Scientist: The target is a DUF2007 domain-containing protein from Blastopirellula: MTDINWTEVLTAYDESQAEVIKIALAEEGIPCTIENAHQGGFTGVFQARVLVPEDYAAAAKKLLDAHQQK

The starting nanobody, numbered sequentially rather than by an antibody scheme, is: QVQLVESGGGLVQAGGTLKLSCAASGSISSLNNMAWYRQAPGKQRELVASIYRRGLTVYADSVKGRFTISKDNAENTLYLRMNSLKPEDTAVYYCKAMLFAYGRLYNYWGQGTQVTVSS

Predicted complex (target, then binder):
Amino acid sequence: MTDINWTEVLTAYDESQAEVIKIALAEEGIPCTIENAHQGGFTGVFQARVLVPEDYAAAAKKLLDAHQQK
Amino acid sequence: QVQLVESGGGLVQAGGTLKLSCAASGSISSLNNMAWYRQAPGKQRELVASIYRRGLTVYADSVKGRFTISKDNAENTLYLRMNSLKPEDTAVYYCKAMLFAYGRLYNYWGQGTQVTVSS
């Protein structure tokens, strides 16, 4: 039995960045969901939490580090 | 459902090299990732290396620079090349495949292959 423990690997500051990250993770086969945190958060600031299963966190962080260097 | 069969284990002297194979019964190109785990007697099973759909790899610190994970999608086979083997690498090595579909994680495990490294 495998329960999925989702963990945040990045907070995106706009929807465009979040979508690019989601696409990059999906292409590698890393499951990903986006959690918007604008409810109860900063008024006028849009934030999107990029969540992956805990088992994928190291791979996700490695991919995101490489993506930023391009 | 994916069936996984490991091979290539054996007895080797410290400093030696082994190459493990894991044959899959179906296409591996659609899997989210594949990995090698190992379990020494009396210890918890630990990740050794993983490889993702487009070739991203992750290694445990204890094997970085010595082990190489790779896969061949045409042959539906996962590999682990182990160089500079140490007695501490002695364990049963397991092949694992993971598929995320319909909101669920599906884990597939092989039966394992023994690697013994003598000093």

Colleague: The structures and binding effects, however plausible, are computed rather than measured.

Scientist: Does the L99R design bind the target less well than the starting sequence?

Colleague: No, it is predicted to bind about as well. Neither leucine nor arginine at this CDR3 position makes lasting contact with the target. The starting nanobody remains the parent sequence, the best so far.

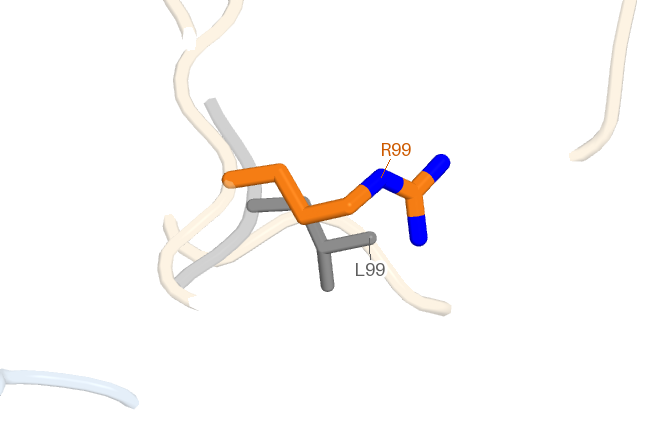
L99R, old side chain gray and new orange, with no target residue (blue in close-ups) near enough to draw. Each close-up shows one of several predicted models, with close polar atoms joined by dashes; the text counts only contacts that most of the models share.

Scientist: Before I put R54S+M98Q on the order sheet, does it hurt binding?

Colleague: No, it is predicted to help, and becomes the parent sequence. In CDR2, S54 gives up arginine's packing and its salt bridge to target E27, but adds a hydrogen bond to target E28. In CDR3, Q98 still lies against target Y56, and its amide now hydrogen-bonds to target D55 and Y56. Binder K96 also gains a salt bridge to that aspartate. This design alone cannot apportion the credit.

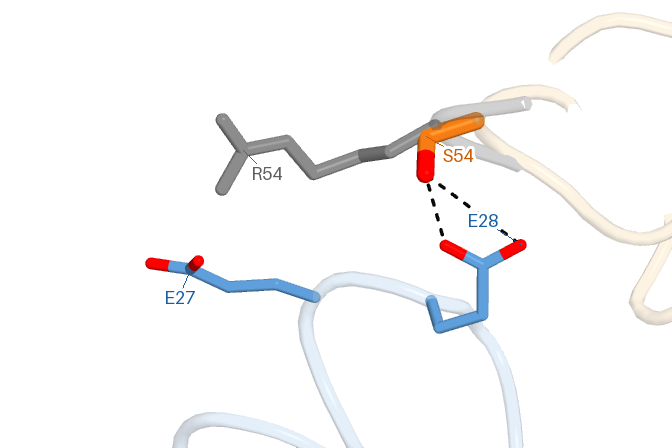
R54S beside target E27 and E28.

Scientist: Sort Y52F+R53I into one of three bins: stronger binder, weaker binder, or no change.

Colleague: Weaker binder, by prediction. Lacking the hydroxyl, F52 loses the hydrogen bond to the target's D55 backbone, along with contact with E28. Its CDR2 neighbor I53 loses a backbone hydrogen bond to target E28. Either mutation could be responsible.

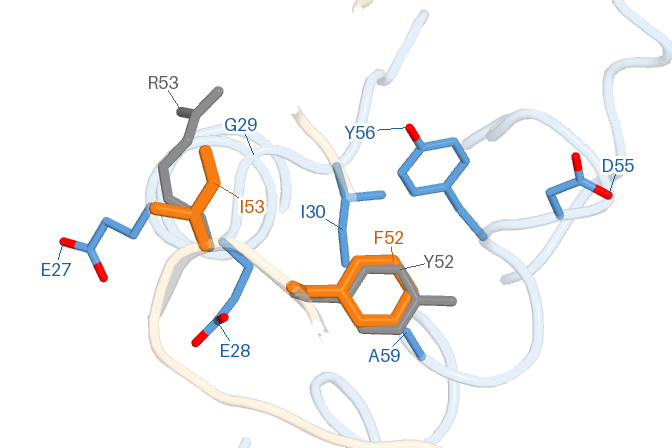
Y52F+R53I with target E28, G29, D55, Y56 and A59.

Scientist: Assess whether R53E+Y106F damages binding.

Colleague: It does; predicted binding suffers badly, and no reliable complex emerges. In the parent sequence, R53 lies against target E28 and G29, while CDR3's Y106 touches target M1. A glutamate near the target's E27 and E28 may be repelled, though its effect is not isolated.

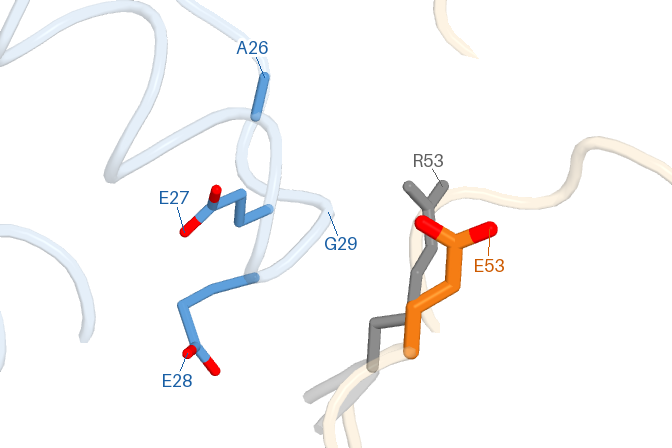
R53E with target A26, E27, E28 and G29.

Scientist: I'm curious whether Y52H+R53G leaves the target bound more firmly.

Colleague: No, far less firmly in the predictions, with no dependable placement. Histidine offers a smaller ring to target Y56 and A59, and glycine removes the side chain resting on target E28 and G29. Lost packing and a floppier CDR2 could both contribute.

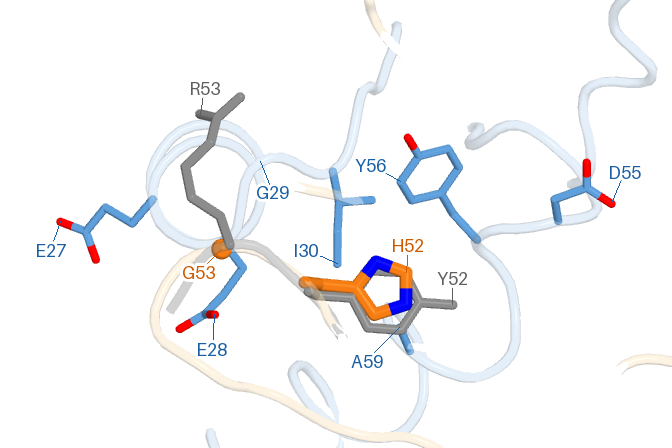
Y52H+R53G with target E28, G29, Y56 and A59.

Scientist: I'm deciding whether to order N32Y. Does it bind better or worse than the parent sequence?

Colleague: Worse; predicted binding drops. N32 in CDR1 hydrogen-bonds to the target's G29 backbone and touches its Y56. Tyrosine keeps neither contact, and CDR2 loses some of its hold on target E28. The ring is probably too bulky for a spot that suits a small amide.

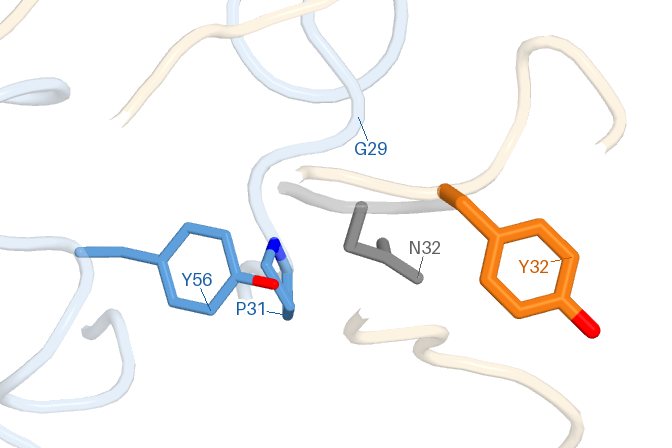
N32Y with target G29, P31 and Y56.

Scientist: Does G55N bind less well than the parent sequence?

Colleague: No, about as well by prediction, so the parent sequence stands. Either residue at this CDR2 position only grazes target E28. Binder Y52 loses its packing against that glutamate and L56 its backbone hydrogen bond to it, apparently at little cost.

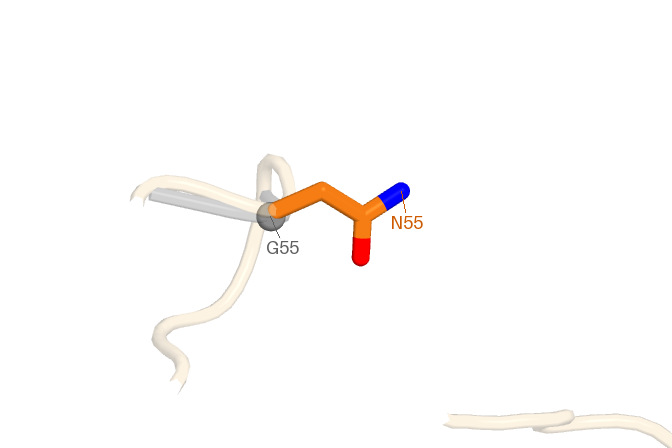
G55N, with no target residue near enough to draw.

Scientist: Before I order Y52L, tell me: does it hurt binding?

Colleague: Yes, modelled binding suffers. Leucine still meets target Y56 and A59 and picks up I30, but loses the hydrogen bond to the target's D55 backbone. Binder N33, R53 and S54 each lose a hydrogen bond too. Hydrophobic contact alone seems a poor substitute for tyrosine's shape and hydroxyl.

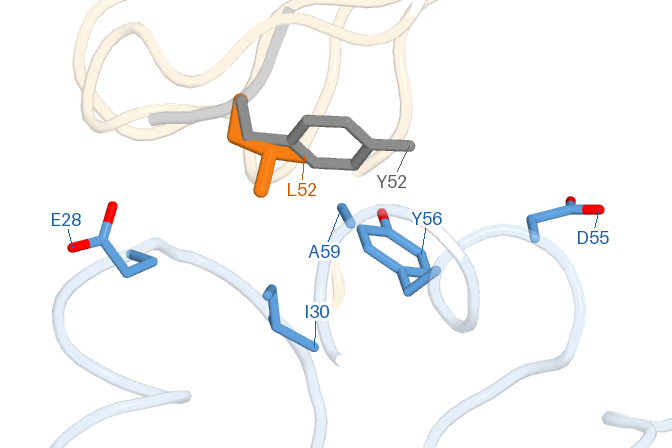
Y52L with target E28, I30, D55, Y56 and A59.

Scientist: Which bin takes N33D: stronger, weaker, or no change?

Colleague: Much weaker, as computed, with no trustworthy bound arrangement. N33 in CDR1 both touches and hydrogen-bonds to target Y56. Aspartate is nearly the same size, so the likely problem is its negative charge or the missing hydrogen-bond donor.

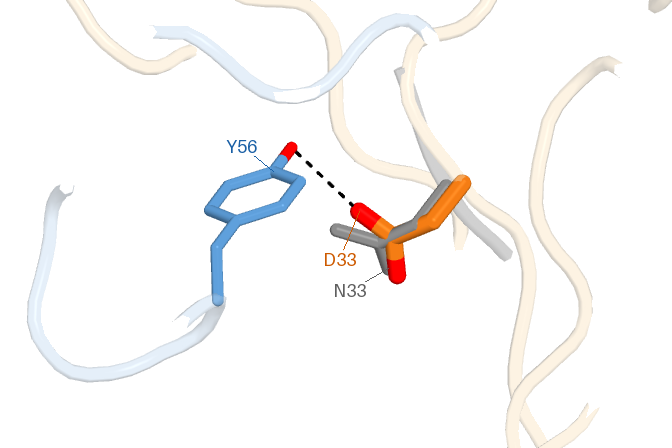
N33D beside target Y56.

Scientist: Assess whether V58W+Q98L damages binding.

Colleague: It does, severely, in the predictions, and the binder cannot be placed with confidence. Tryptophan may be too large where CDR2's V58 meets target A59, while leucine cannot make Q98's hydrogen bonds to target D55 and Y56. The two effects cannot be separated.

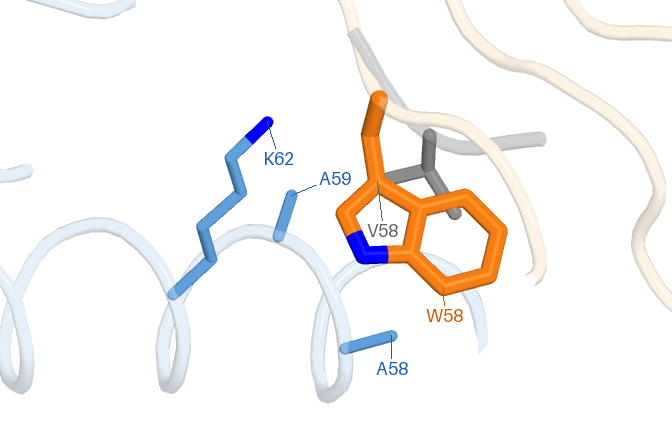
V58W with target A58, A59 and K62.

Scientist: I'd appreciate your insight on whether L56V holds the target more firmly.

Colleague: No, it is expected to hold far less firmly, and its placement is uncertain. L56 in CDR2 fits against target E28, A59 and K62. Valine is shorter and branches next to the backbone, so it may fail to span that space.

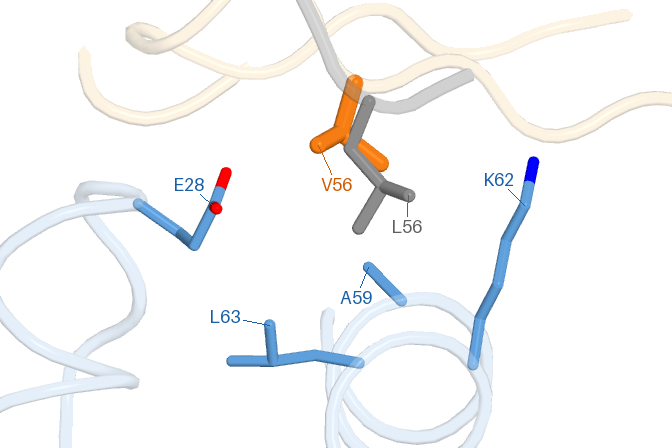
L56V with target E28, A59, K62 and L63.

Scientist: Suppose I order L56Y. Does it bind better or worse than the parent sequence?

Colleague: Far worse by prediction, again without a reliable complex. Tyrosine may crowd the space leucine occupies among target E28, A59 and K62. With both a smaller and a larger residue faring badly, the site appears to select for shape.

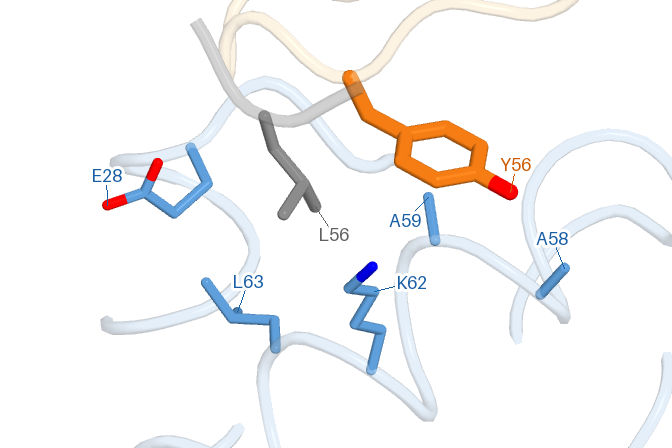
L56Y with target E28, A58, A59, K62 and L63.

Scientist: Does V58I+L99R bind less well than the parent sequence?

Colleague: No, it is predicted to bind better, and both mutations carry forward. Valine touches only target A59, whereas isoleucine's extra carbon lets it also reach A58 and K62 along that helix. R99 still makes no lasting contact. V58I is the likelier contributor, since L99R alone is neutral, albeit in the starting sequence.

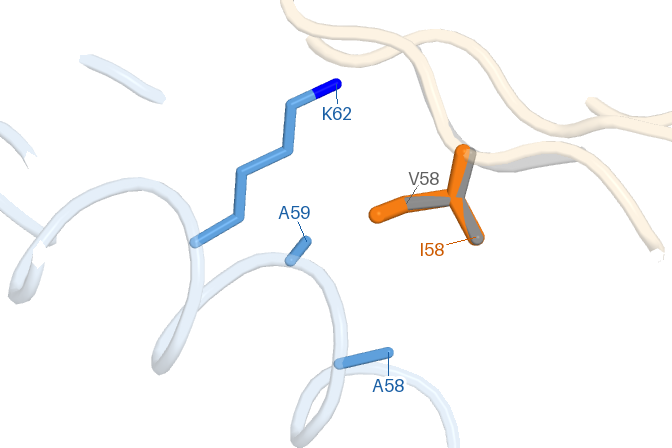
V58I with target A58, A59 and K62.

Scientist: Before G55R+Q98D goes on the order sheet, does it hurt binding?

Colleague: Yes, computed binding suffers. D98 keeps a hydrogen bond to target Y56, but loses the packing there and the bond to target D55, whose like charge may repel it. R55 finds no steady partner, and binder R53 and L56 lose backbone hydrogen bonds to target E28. Either mutation may be at fault.

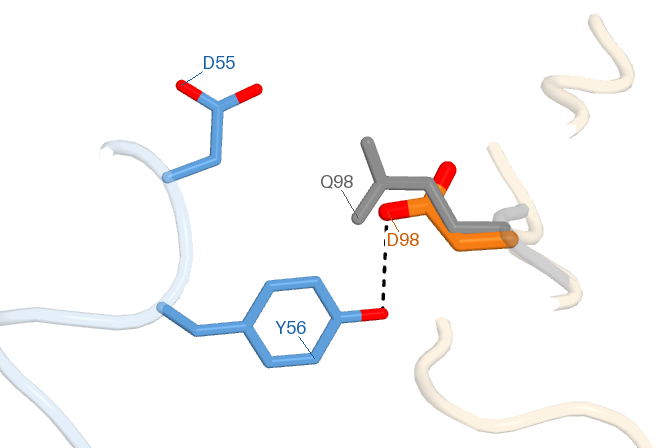
Q98D with target D55 and Y56.

Scientist: Sort S54R for me: stronger binder, weaker binder, or no change.

Colleague: Stronger binder, by prediction, and the new parent sequence. Restoring arginine trades serine's extra hydrogen bond for packing against target E27 and E28 and a salt bridge to E27, a good match for this acidic patch. Binder G55 also gains a backbone hydrogen bond to target E28. This suggests M98Q drives the gain in R54S+M98Q.

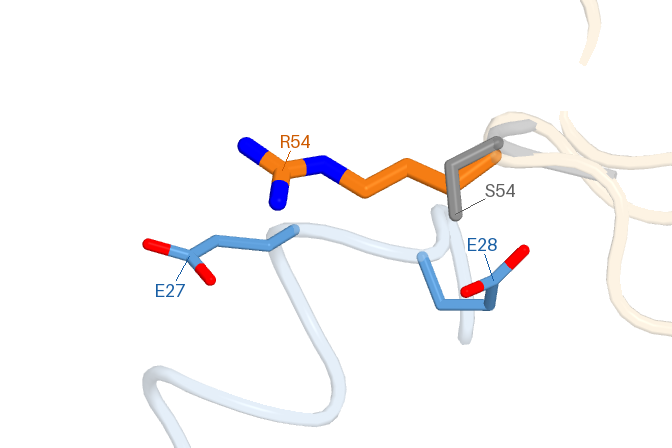
S54R beside target E27 and E28.

Scientist: Assess whether F100G damages binding.

Colleague: It does; predicted binding drops. F100 in CDR3 covers a hydrophobic patch formed by target I4, W6 and P31. Glycine has no side chain to bury there, which probably explains the loss.

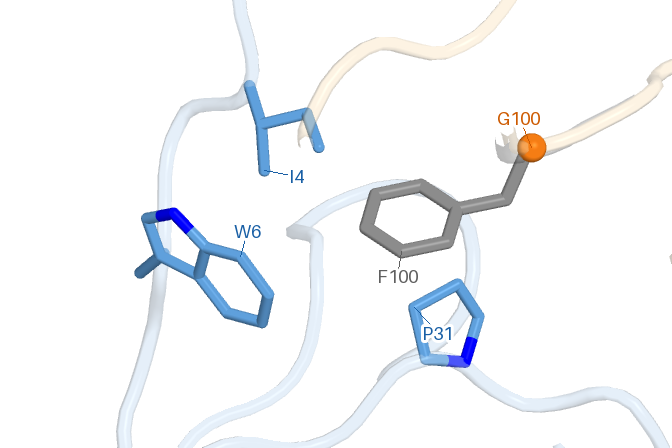
F100G with target I4, W6 and P31.

Scientist: I'm curious whether Y52K+R104Y grips the target more firmly than the parent sequence.

Colleague: No, far less firmly as modelled, with no convincing bound position. In the parent sequence, Y52 rests against target E28, Y56 and A59, whereas CDR3's R104 merely brushes target T2 and I4. Swapping that ring for a flexible, charged lysine is the likelier cause, though neither mutation is isolated.

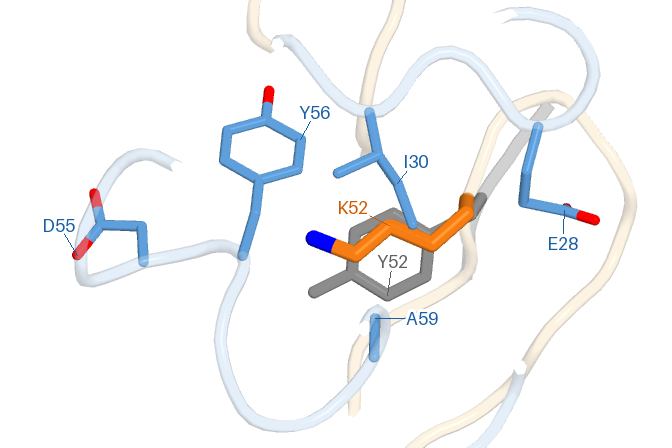
Y52K laid onto the parent sequence's pose, with target E28, I30, D55, Y56 and A59.

Scientist: Which design is best overall?

Colleague: The one carrying V58I+M98Q+L99R, with R54 restored. It is predicted to bind far better than the start, with moderate confidence in its interface. Its sequence is: QVQLVESGGGLVQAGGTLKLSCAASGSISSLNNMAWYRQAPGKQRELVASIYRRGLTIYADSVKGRFTISKDNAENTLYLRMNSLKPEDTAVYYCKAQRFAYGRLYNYWGQGTQVTVSS

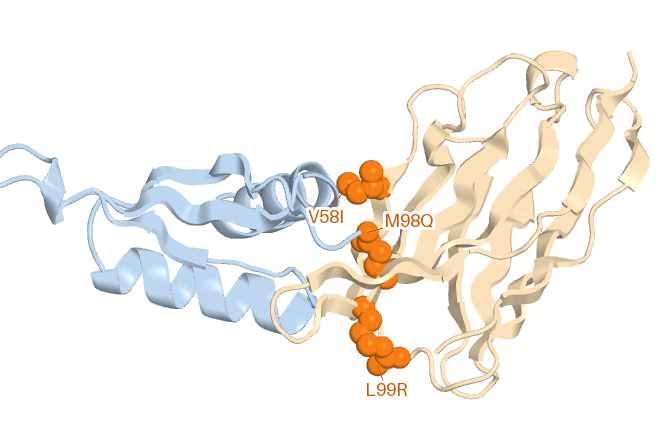
The final complex, target pale blue and binder pale orange, with side chains that differ from the start as orange spheres.

Scientist: So what does this target want from a binder?

Colleague: The predictions favor neutral amides around target Y56: binder N32, N33 and Q98, with Q98 and K96 also engaging target D55. In CDR2 they favor tyrosine at 52 and arginines at 53 and 54, beside the target's acidic E27 and E28. Against the helix bearing target A59 and K62, they prefer leucine at binder 56 and probably isoleucine at 58, while F100 covers the hydrophobic patch around target W6. Arginine at binder 99 and asparagine at 55 seem merely tolerated.

They argue against bulk at binder 32, aspartate at 33, replacing Y52, resizing L56 or stripping away F100's ring. Acidic residues at binder 53 or 98 and tryptophan at 58 also look unfavorable, though that evidence comes only from paired mutations.